# An antibody Fv against a Carboxydothermus UPF0033 protein

The target is a UPF0033 domain-containing protein from Carboxydothermus.

Target sequence: MKVIKTIDLREYVCPMTYVILQAEIANLNSGDKIAAILAGKNTLADVTKSLKMDGHRVEKIEEEGEEIYKIIITVK

Starting Fv, numbered sequentially along each chain: VH: EVQLVESGGGLVQPGGSLRLSCAASGFTFKEDYIHWVRKAPGKGLEWVARIFPSTGYTRYADSVKGRFTISADTSKNTAYLQMNSLRAEDTAVYYCSREDLSLLLPIAYWGQGTLVTVSS VL: DIQMTQSPSSLSASVGDRVTITCRASQDISNWLAWYQEKPGKAPKLLIYSADRLESGVPSRFSGSRSGTDFTLTISSLQPEDFATYYCQQDLSAPLTFGQGTKVEIK

Predicted complex (target, then binder):
Amino acid sequence: MKVIKTIDLREYVCPMTYVILQAEIANLNSGDKIAAILAGKNTLADVTKSLKMDGHRVEKIEEEGEEIYKIIITVK
Amino acid sequence: EVQLVESGGGLVQPGGSLRLSCAASGFTFKEDYIHWVRKAPGKGLEWVARIFPSTGYTRYADSVKGRFTISADTSKNTAYLQMNSLRAEDTAVYYCSREDLSLLLPIAYWGQGTLVTVSS
Amino acid sequence: DIQMTQSPSSLSASVGDRVTITCRASQDISNWLAWYQEKPGKAPKLLIYSADRLESGVPSRFSGSRSGTDFTLTISSLQPEDFATYYCQQDLSAPLTFGQGTKVEIK
């Protein structure tokens, strides 16, 4: 899984978290892989749901620290 | 066909040590949480520890912090619980269990359990 | 840490009864609540996740609900195989915590 960019979104809460992620994804091409770092399980669930509704794929989710999650996304 | 097989339980004196093993198969071991959960005689379920094997990140219940260490060997698909400074209240059946984080689902897969008895 | 207060600690019921078990979280856990069934000599079995979602293979007589930090497991018509101990568990954040359990016994 070759990730071209990692963005740290831990300081934000939804809906701002997803707005920023959408802006980053808008600069990418279909099939590109981006990672996002999220804080908290509620944000993780909200962002995952929004990505799927927009047609992106969530390839995997890892826990990297206390309630710190890294998600790998394939852009539609 | 997720399988989790615990081993290493037994009788140990207070202050002693014991290492439990959890052999896993039927899933991508390094990409799922592995938990230890225990059930003491006459008591309820108590979560003990978890590890995310690919990152090595661990969390512990307050009751075991500093005494127990969870670890994983991804080359063997095996998790371990090193239990030191054992106390009578650590007597329990210890379950190894799996949580699929990518599906955002709770613990759904459990081993058969292994009995640890701490008694003089 | 998040505490889960479960009630009752035990109850007696007959086959066919409607059984209700409650659990209260010490803080907001959204819908990160699971219900487990435990029978003697067996590992716990997941019944309900996300407060109200039925796990695959679990009979439809089991249901879950949430009102704020209060959660309810309901068995609409108790069957002989439902005599067991039931636990709620929050899975929002570690340390993960269980309620103290509810033993459902035959009357």

All structures and binding outcomes here come from computational prediction, and none has been measured in the laboratory.

## CDR-L3, CDR-H2 and the target's acidic stretch

The first variant changes S to T at position 93 of VL, in CDR-L3. The serine rests against target E67 and hydrogen bonds to it. Predicted binding is about the same, so the starting design remains the template on which variants are built. Threonine keeps the hydrogen bond, and its extra methyl group appears to add nothing useful.

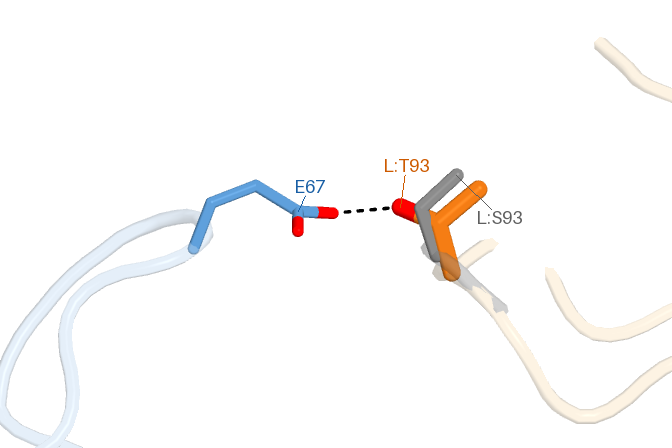
The mutation S to T at VL position 93 beside target E67, with the old side chain in gray, the new one in orange and target residues in blue. The close-ups each come from a single predicted structure, whose polar contacts are dashed; the description keeps to bonds found in a majority of the models.

The next variant pairs Y to F at position 57 of VH, in CDR-H2, with S to K at position 93 of VL. VH Y57 lies along target E63, E64, G65 and E66 and hydrogen bonds to the E66 backbone, while VL S93 bonds to target E67. The pair scores above the template, and both mutations are carried forward.

VH F57 covers the same stretch without the hydrogen bond. VL K93 leans on target E67, also without a hydrogen bond, and VH E31 gains contact with target K60. The ring may matter more than its hydroxyl, and a positive lysine may suit these acidic surroundings, but neither mutation can be credited alone.

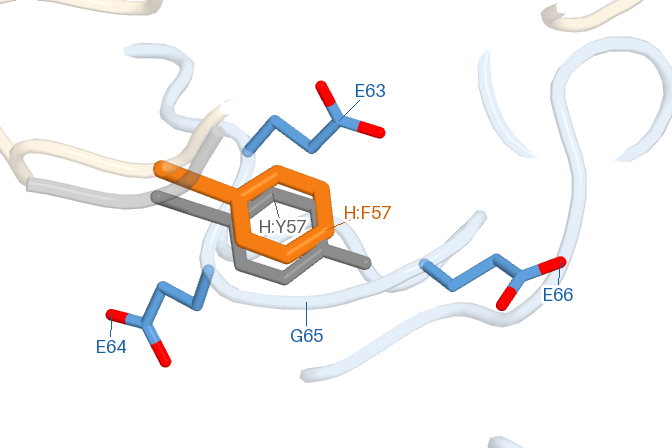
Y to F at VH position 57, with target E63, E64, G65 and E66.

Two CDR-H2 mutations follow together: R to D at position 50 and F to N at position 57 of VH. R50 forms a salt bridge with target E63, and F57 covers target E63 through E66. Predicted binding is far weaker, and the model cannot place the Fv on the target with confidence. Aspartate would bring a negative charge toward a glutamate, and asparagine lacks the ring's broad surface. Either or both could be responsible.

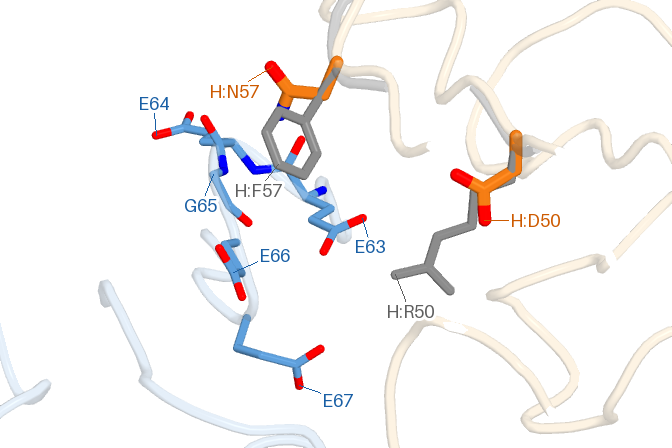
R to D at VH position 50 and F to N at VH position 57, laid onto the template's pose beside target E63 through E67.

Back in VL, a variant changes K to Y at position 93, where the lysine lies against target E67. It is a poorer predicted binder. Tyrosine still touches E67, so contact alone seems insufficient. Losing the positive charge near the acidic loop is a plausible cause, which also fits the lack of gain from neutral threonine.

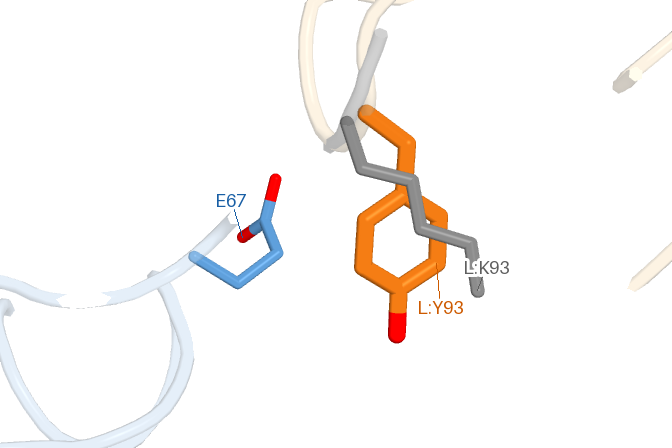
K to Y at VL position 93, with target E67.

The mutation T to V at position 55 of VH alters a CDR-H2 residue that touches target E62 and hydrogen bonds to the E63 backbone. This variant scores below the template. The Fv adopts a different pose, with V55 against target I37. Valine resembles threonine in shape but has no hydroxyl, so a small polar side chain may fit this site better.

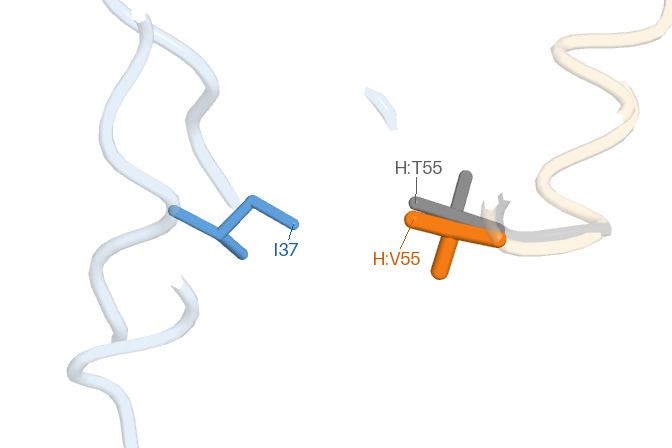
T to V at VH position 55, with the old binder laid onto the new pose beside target I37.

## The VH loops along the target strand

In CDR-H1, the next mutation is E to W at position 31 of VH. The glutamate contacts target K60 and hydrogen bonds to the I61 backbone. Predicted binding is weaker. W31 lies against target E59 and K60 without that hydrogen bond. Elsewhere, VH F57 loses target E64, and VL D91 loses its salt bridge to target K41. The bulky ring may unsettle the fit, and it gives up a negative charge beside a lysine.

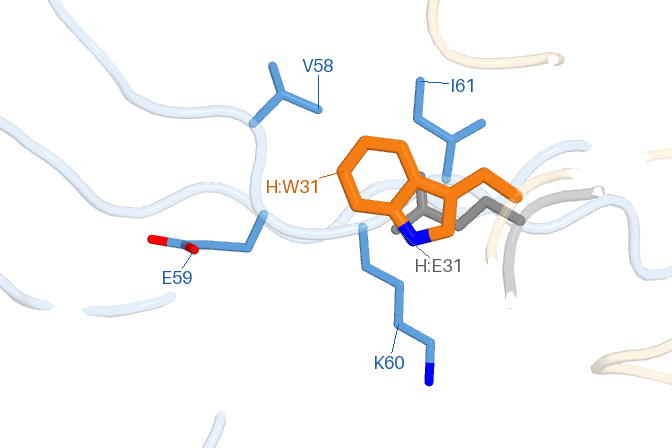
E to W at VH position 31, with target V58, E59, K60 and I61.

In CDR-H3, a variant changes L to W at position 101 of VH, where the leucine nestles against target I61, E62 and Y69. The result scores far below the template. Tryptophan keeps I61 and Y69 and reaches K41 and L44 on the target helix, but leaves E62. Again VH F57 parts from target E64, and the bridge from VL D91 to target K41 disappears. The site seems to suit leucine's size and shape, and reaching farther does not compensate.

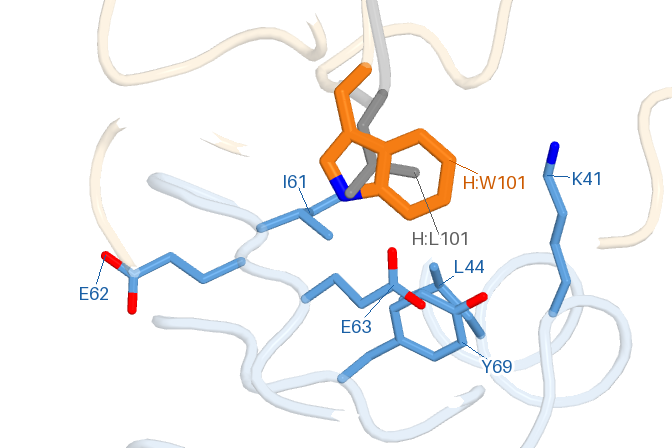
L to W at VH position 101, with target K41, L44, I61, E62, E63 and Y69.

Next comes F to N at position 52 of VH, a CDR-H2 residue whose ring sits against target E62. This makes a poorer predicted binder. N52 only grazes target E63, and VH L101 loses contact with target Y69. Asparagine appears too short to replace the ring's contact with an interaction of its own.

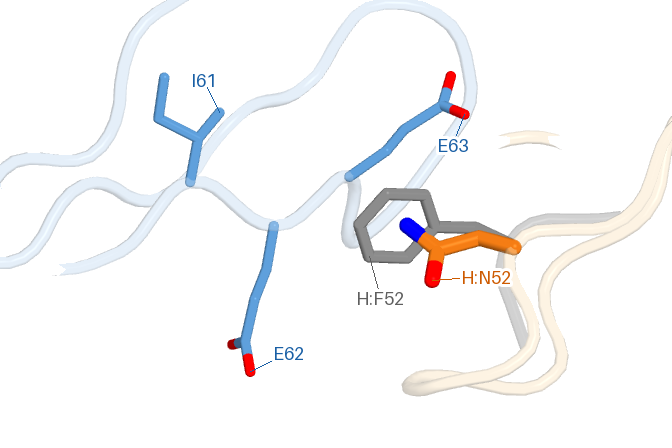
F to N at VH position 52, with target I61, E62 and E63.

## CDR-L1 beside the target helix

The mutation S to A at position 30 of VL affects a residue that just brushes target N42. Predicted binding is essentially unchanged, and the template stays. Alanine makes the same faint contact, suggesting that the hydroxyl contributes little. The salt bridge from VL D91 to target K41 is lost here too, so its loss probably does not explain the earlier drops by itself.

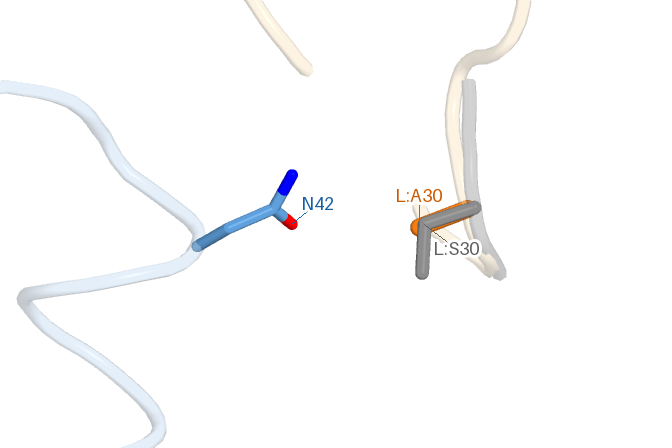
S to A at VL position 30, with target N42.

## The interface around target I61, E62 and E63

One variant combines F to A at position 52 of VH with A to D at position 94 of VL. VH F52 lies against target E62, while VL A94, in CDR-L3, hardly reaches target E67. Predicted binding is much weaker. VH A52 holds no consistent contact with the target, and VL D94 puts a negative charge close to target E63. Lost contact and charge repulsion are both plausible, and this variant cannot separate them.

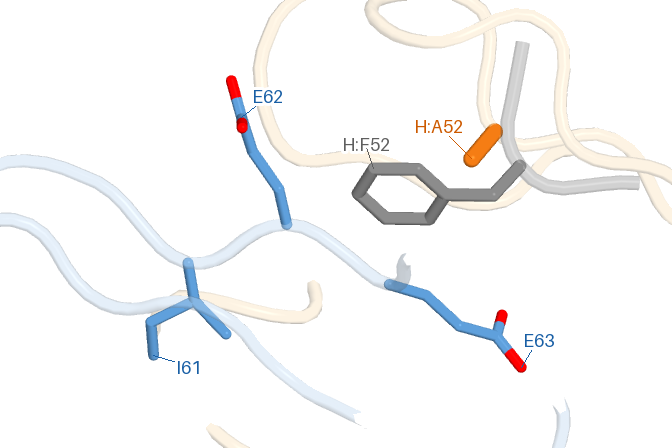
F to A at VH position 52, with target I61, E62 and E63.

Another variant changes F to Q at position 52 of VH, again replacing the ring that meets target E62. It is a better predicted binder and becomes the template. Q52 hydrogen bonds to the backbone of target I61 and E63. Glutamine is one methylene longer than asparagine, which probably lets its amide reach the strand. The gain comes even though VH E31 loses target K60, VH L101 loses target Y69, and VH T55 gives up its bond to the target E63 backbone.

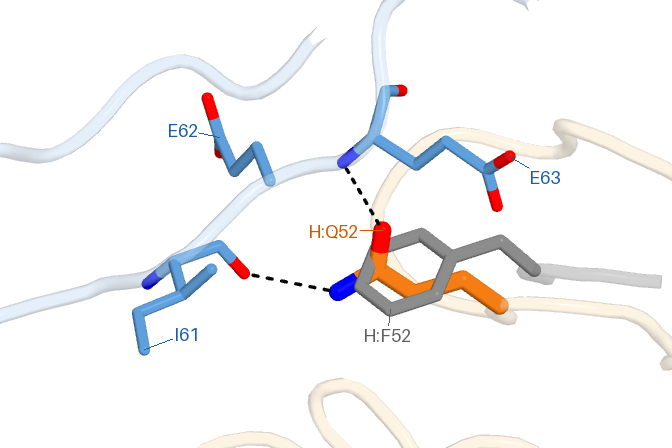
F to Q at VH position 52, with target I61, E62 and E63.

On this template, L to H at position 101 of VH replaces a leucine that now contacts target I61. The variant scores far below the template. H101 finds no stable contact, although nearby VH L103 picks up target Y69 and a backbone hydrogen bond to target K41. Together with the tryptophan result, this suggests that the site prefers a compact aliphatic side chain to an aromatic or polar ring.

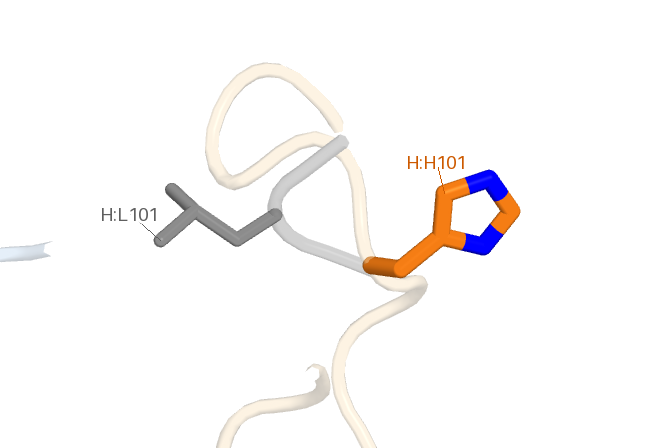
L to H at VH position 101, with the old binder laid onto the new pose and no target residue near enough to draw.

The mutation Q to W at position 52 of VH replaces the amide bonded to the backbone of target I61 and E63. Predicted binding is far weaker. The pose shifts, and W52 meets target T6, I37, E64 and K70. VH T55, L101 and L104 lose their respective contacts with target E62, I61 and L44. Since the smaller phenylalanine fits here, tryptophan is probably too large.

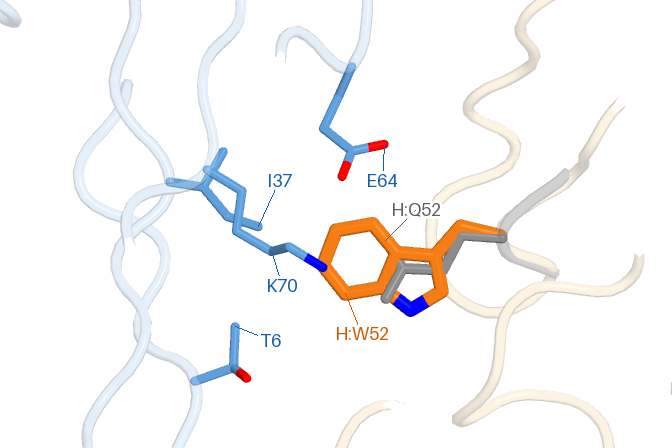
Q to W at VH position 52, with the old binder laid onto the new pose beside target T6, I37, E64 and K70.

A further variant changes T to R at position 55 of VH, where the threonine now simply rests against target E62. It scores below the template. Arginine keeps that contact and adds a salt bridge to target E64, so the contacts do not explain the drop. A new charge pair evidently does not guarantee stronger predicted binding.

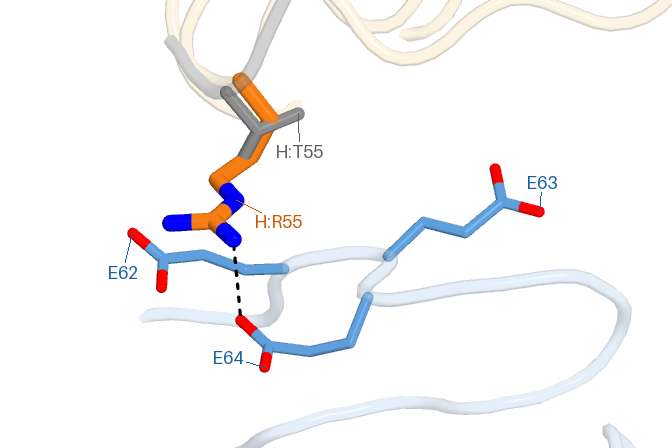
T to R at VH position 55, with target E62, E63 and E64.

In CDR-H3, S to Q at position 102 of VH alters a residue that only skims target K52 and I61. Predicted binding is stronger, and the mutation joins the template. Q102 lies against target K60 and I61 and hydrogen bonds to the I61 backbone, while VH L104 also gains contact with I61. As at VH position 52, glutamine seems to have the reach and the polar tip to engage the strand's backbone.

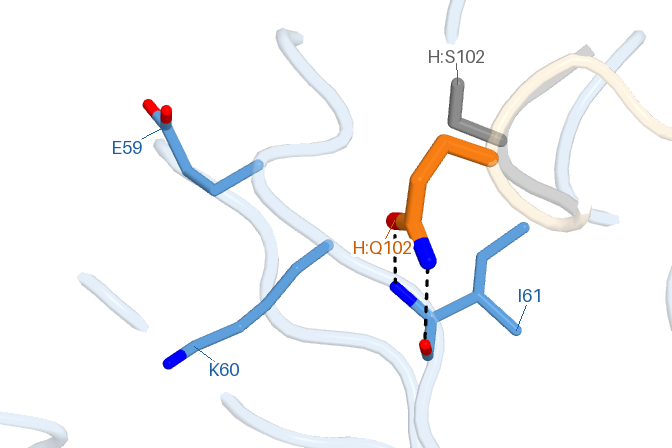
S to Q at VH position 102, with target E59, K60 and I61.

## The whole interface

The best design carries F to Q at position 52, Y to F at position 57 and S to Q at position 102 of VH, plus S to K at position 93 of VL. It scores far above the starting design, and its interface is predicted with confidence.

Final sequence: VH: EVQLVESGGGLVQPGGSLRLSCAASGFTFKEDYIHWVRKAPGKGLEWVARIQPSTGFTRYADSVKGRFTISADTSKNTAYLQMNSLRAEDTAVYYCSREDLQLLLPIAYWGQGTLVTVSS VL: DIQMTQSPSSLSASVGDRVTITCRASQDISNWLAWYQEKPGKAPKLLIYSADRLESGVPSRFSGSRSGTDFTLTISSLQPEDFATYYCQQDLKAPLTFGQGTKVEIK

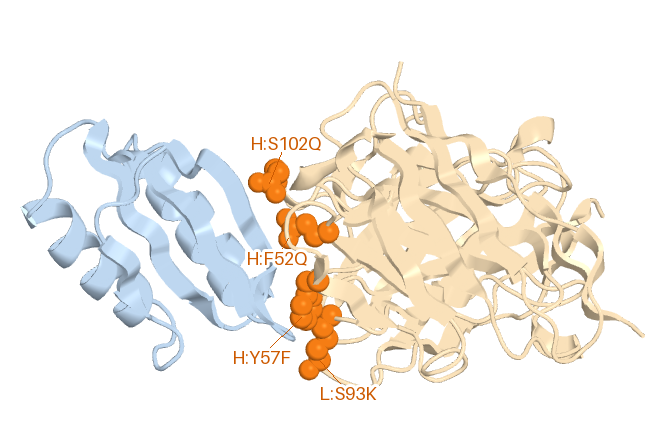
The final complex, with the target in pale blue, the binder in pale orange and the side chains that differ from the start as orange spheres.

The predictions favor a binder that hydrogen bonds to the target strand's backbone at I61 and E63. Glutamines at VH positions 52 and 102 do this, and each improves predicted binding as a single mutation. Nonpolar contact comes from VH L101 on target I61 and VH L104 on target L44, A45 and I61.

Along the target's acidic stretch, the favored design keeps a small threonine at VH position 55, an aromatic ring at VH position 57 and well-placed positive charges. VH R50 pairs with target E63, which VH Y33 also hydrogen bonds to. VH R59 pairs with target E66 and E67, and VL K93 lies against E67. At the helix, target K41 is met by the negative charge of VH E99, a backbone hydrogen bond from VL D91 and the ring of VL W32, which also bonds to target N42. These roles rest on modelled contacts alone for VH Y33, R59, E99 and L104 and VL W32 and D91.

The predictions disfavor tryptophan at VH positions 31, 52 and 101, histidine at VH 101, asparagine at VH 52, valine or arginine at VH 55, and tyrosine in place of VL K93. Aspartate near target E63 also looks best avoided, although it appears only alongside other mutations.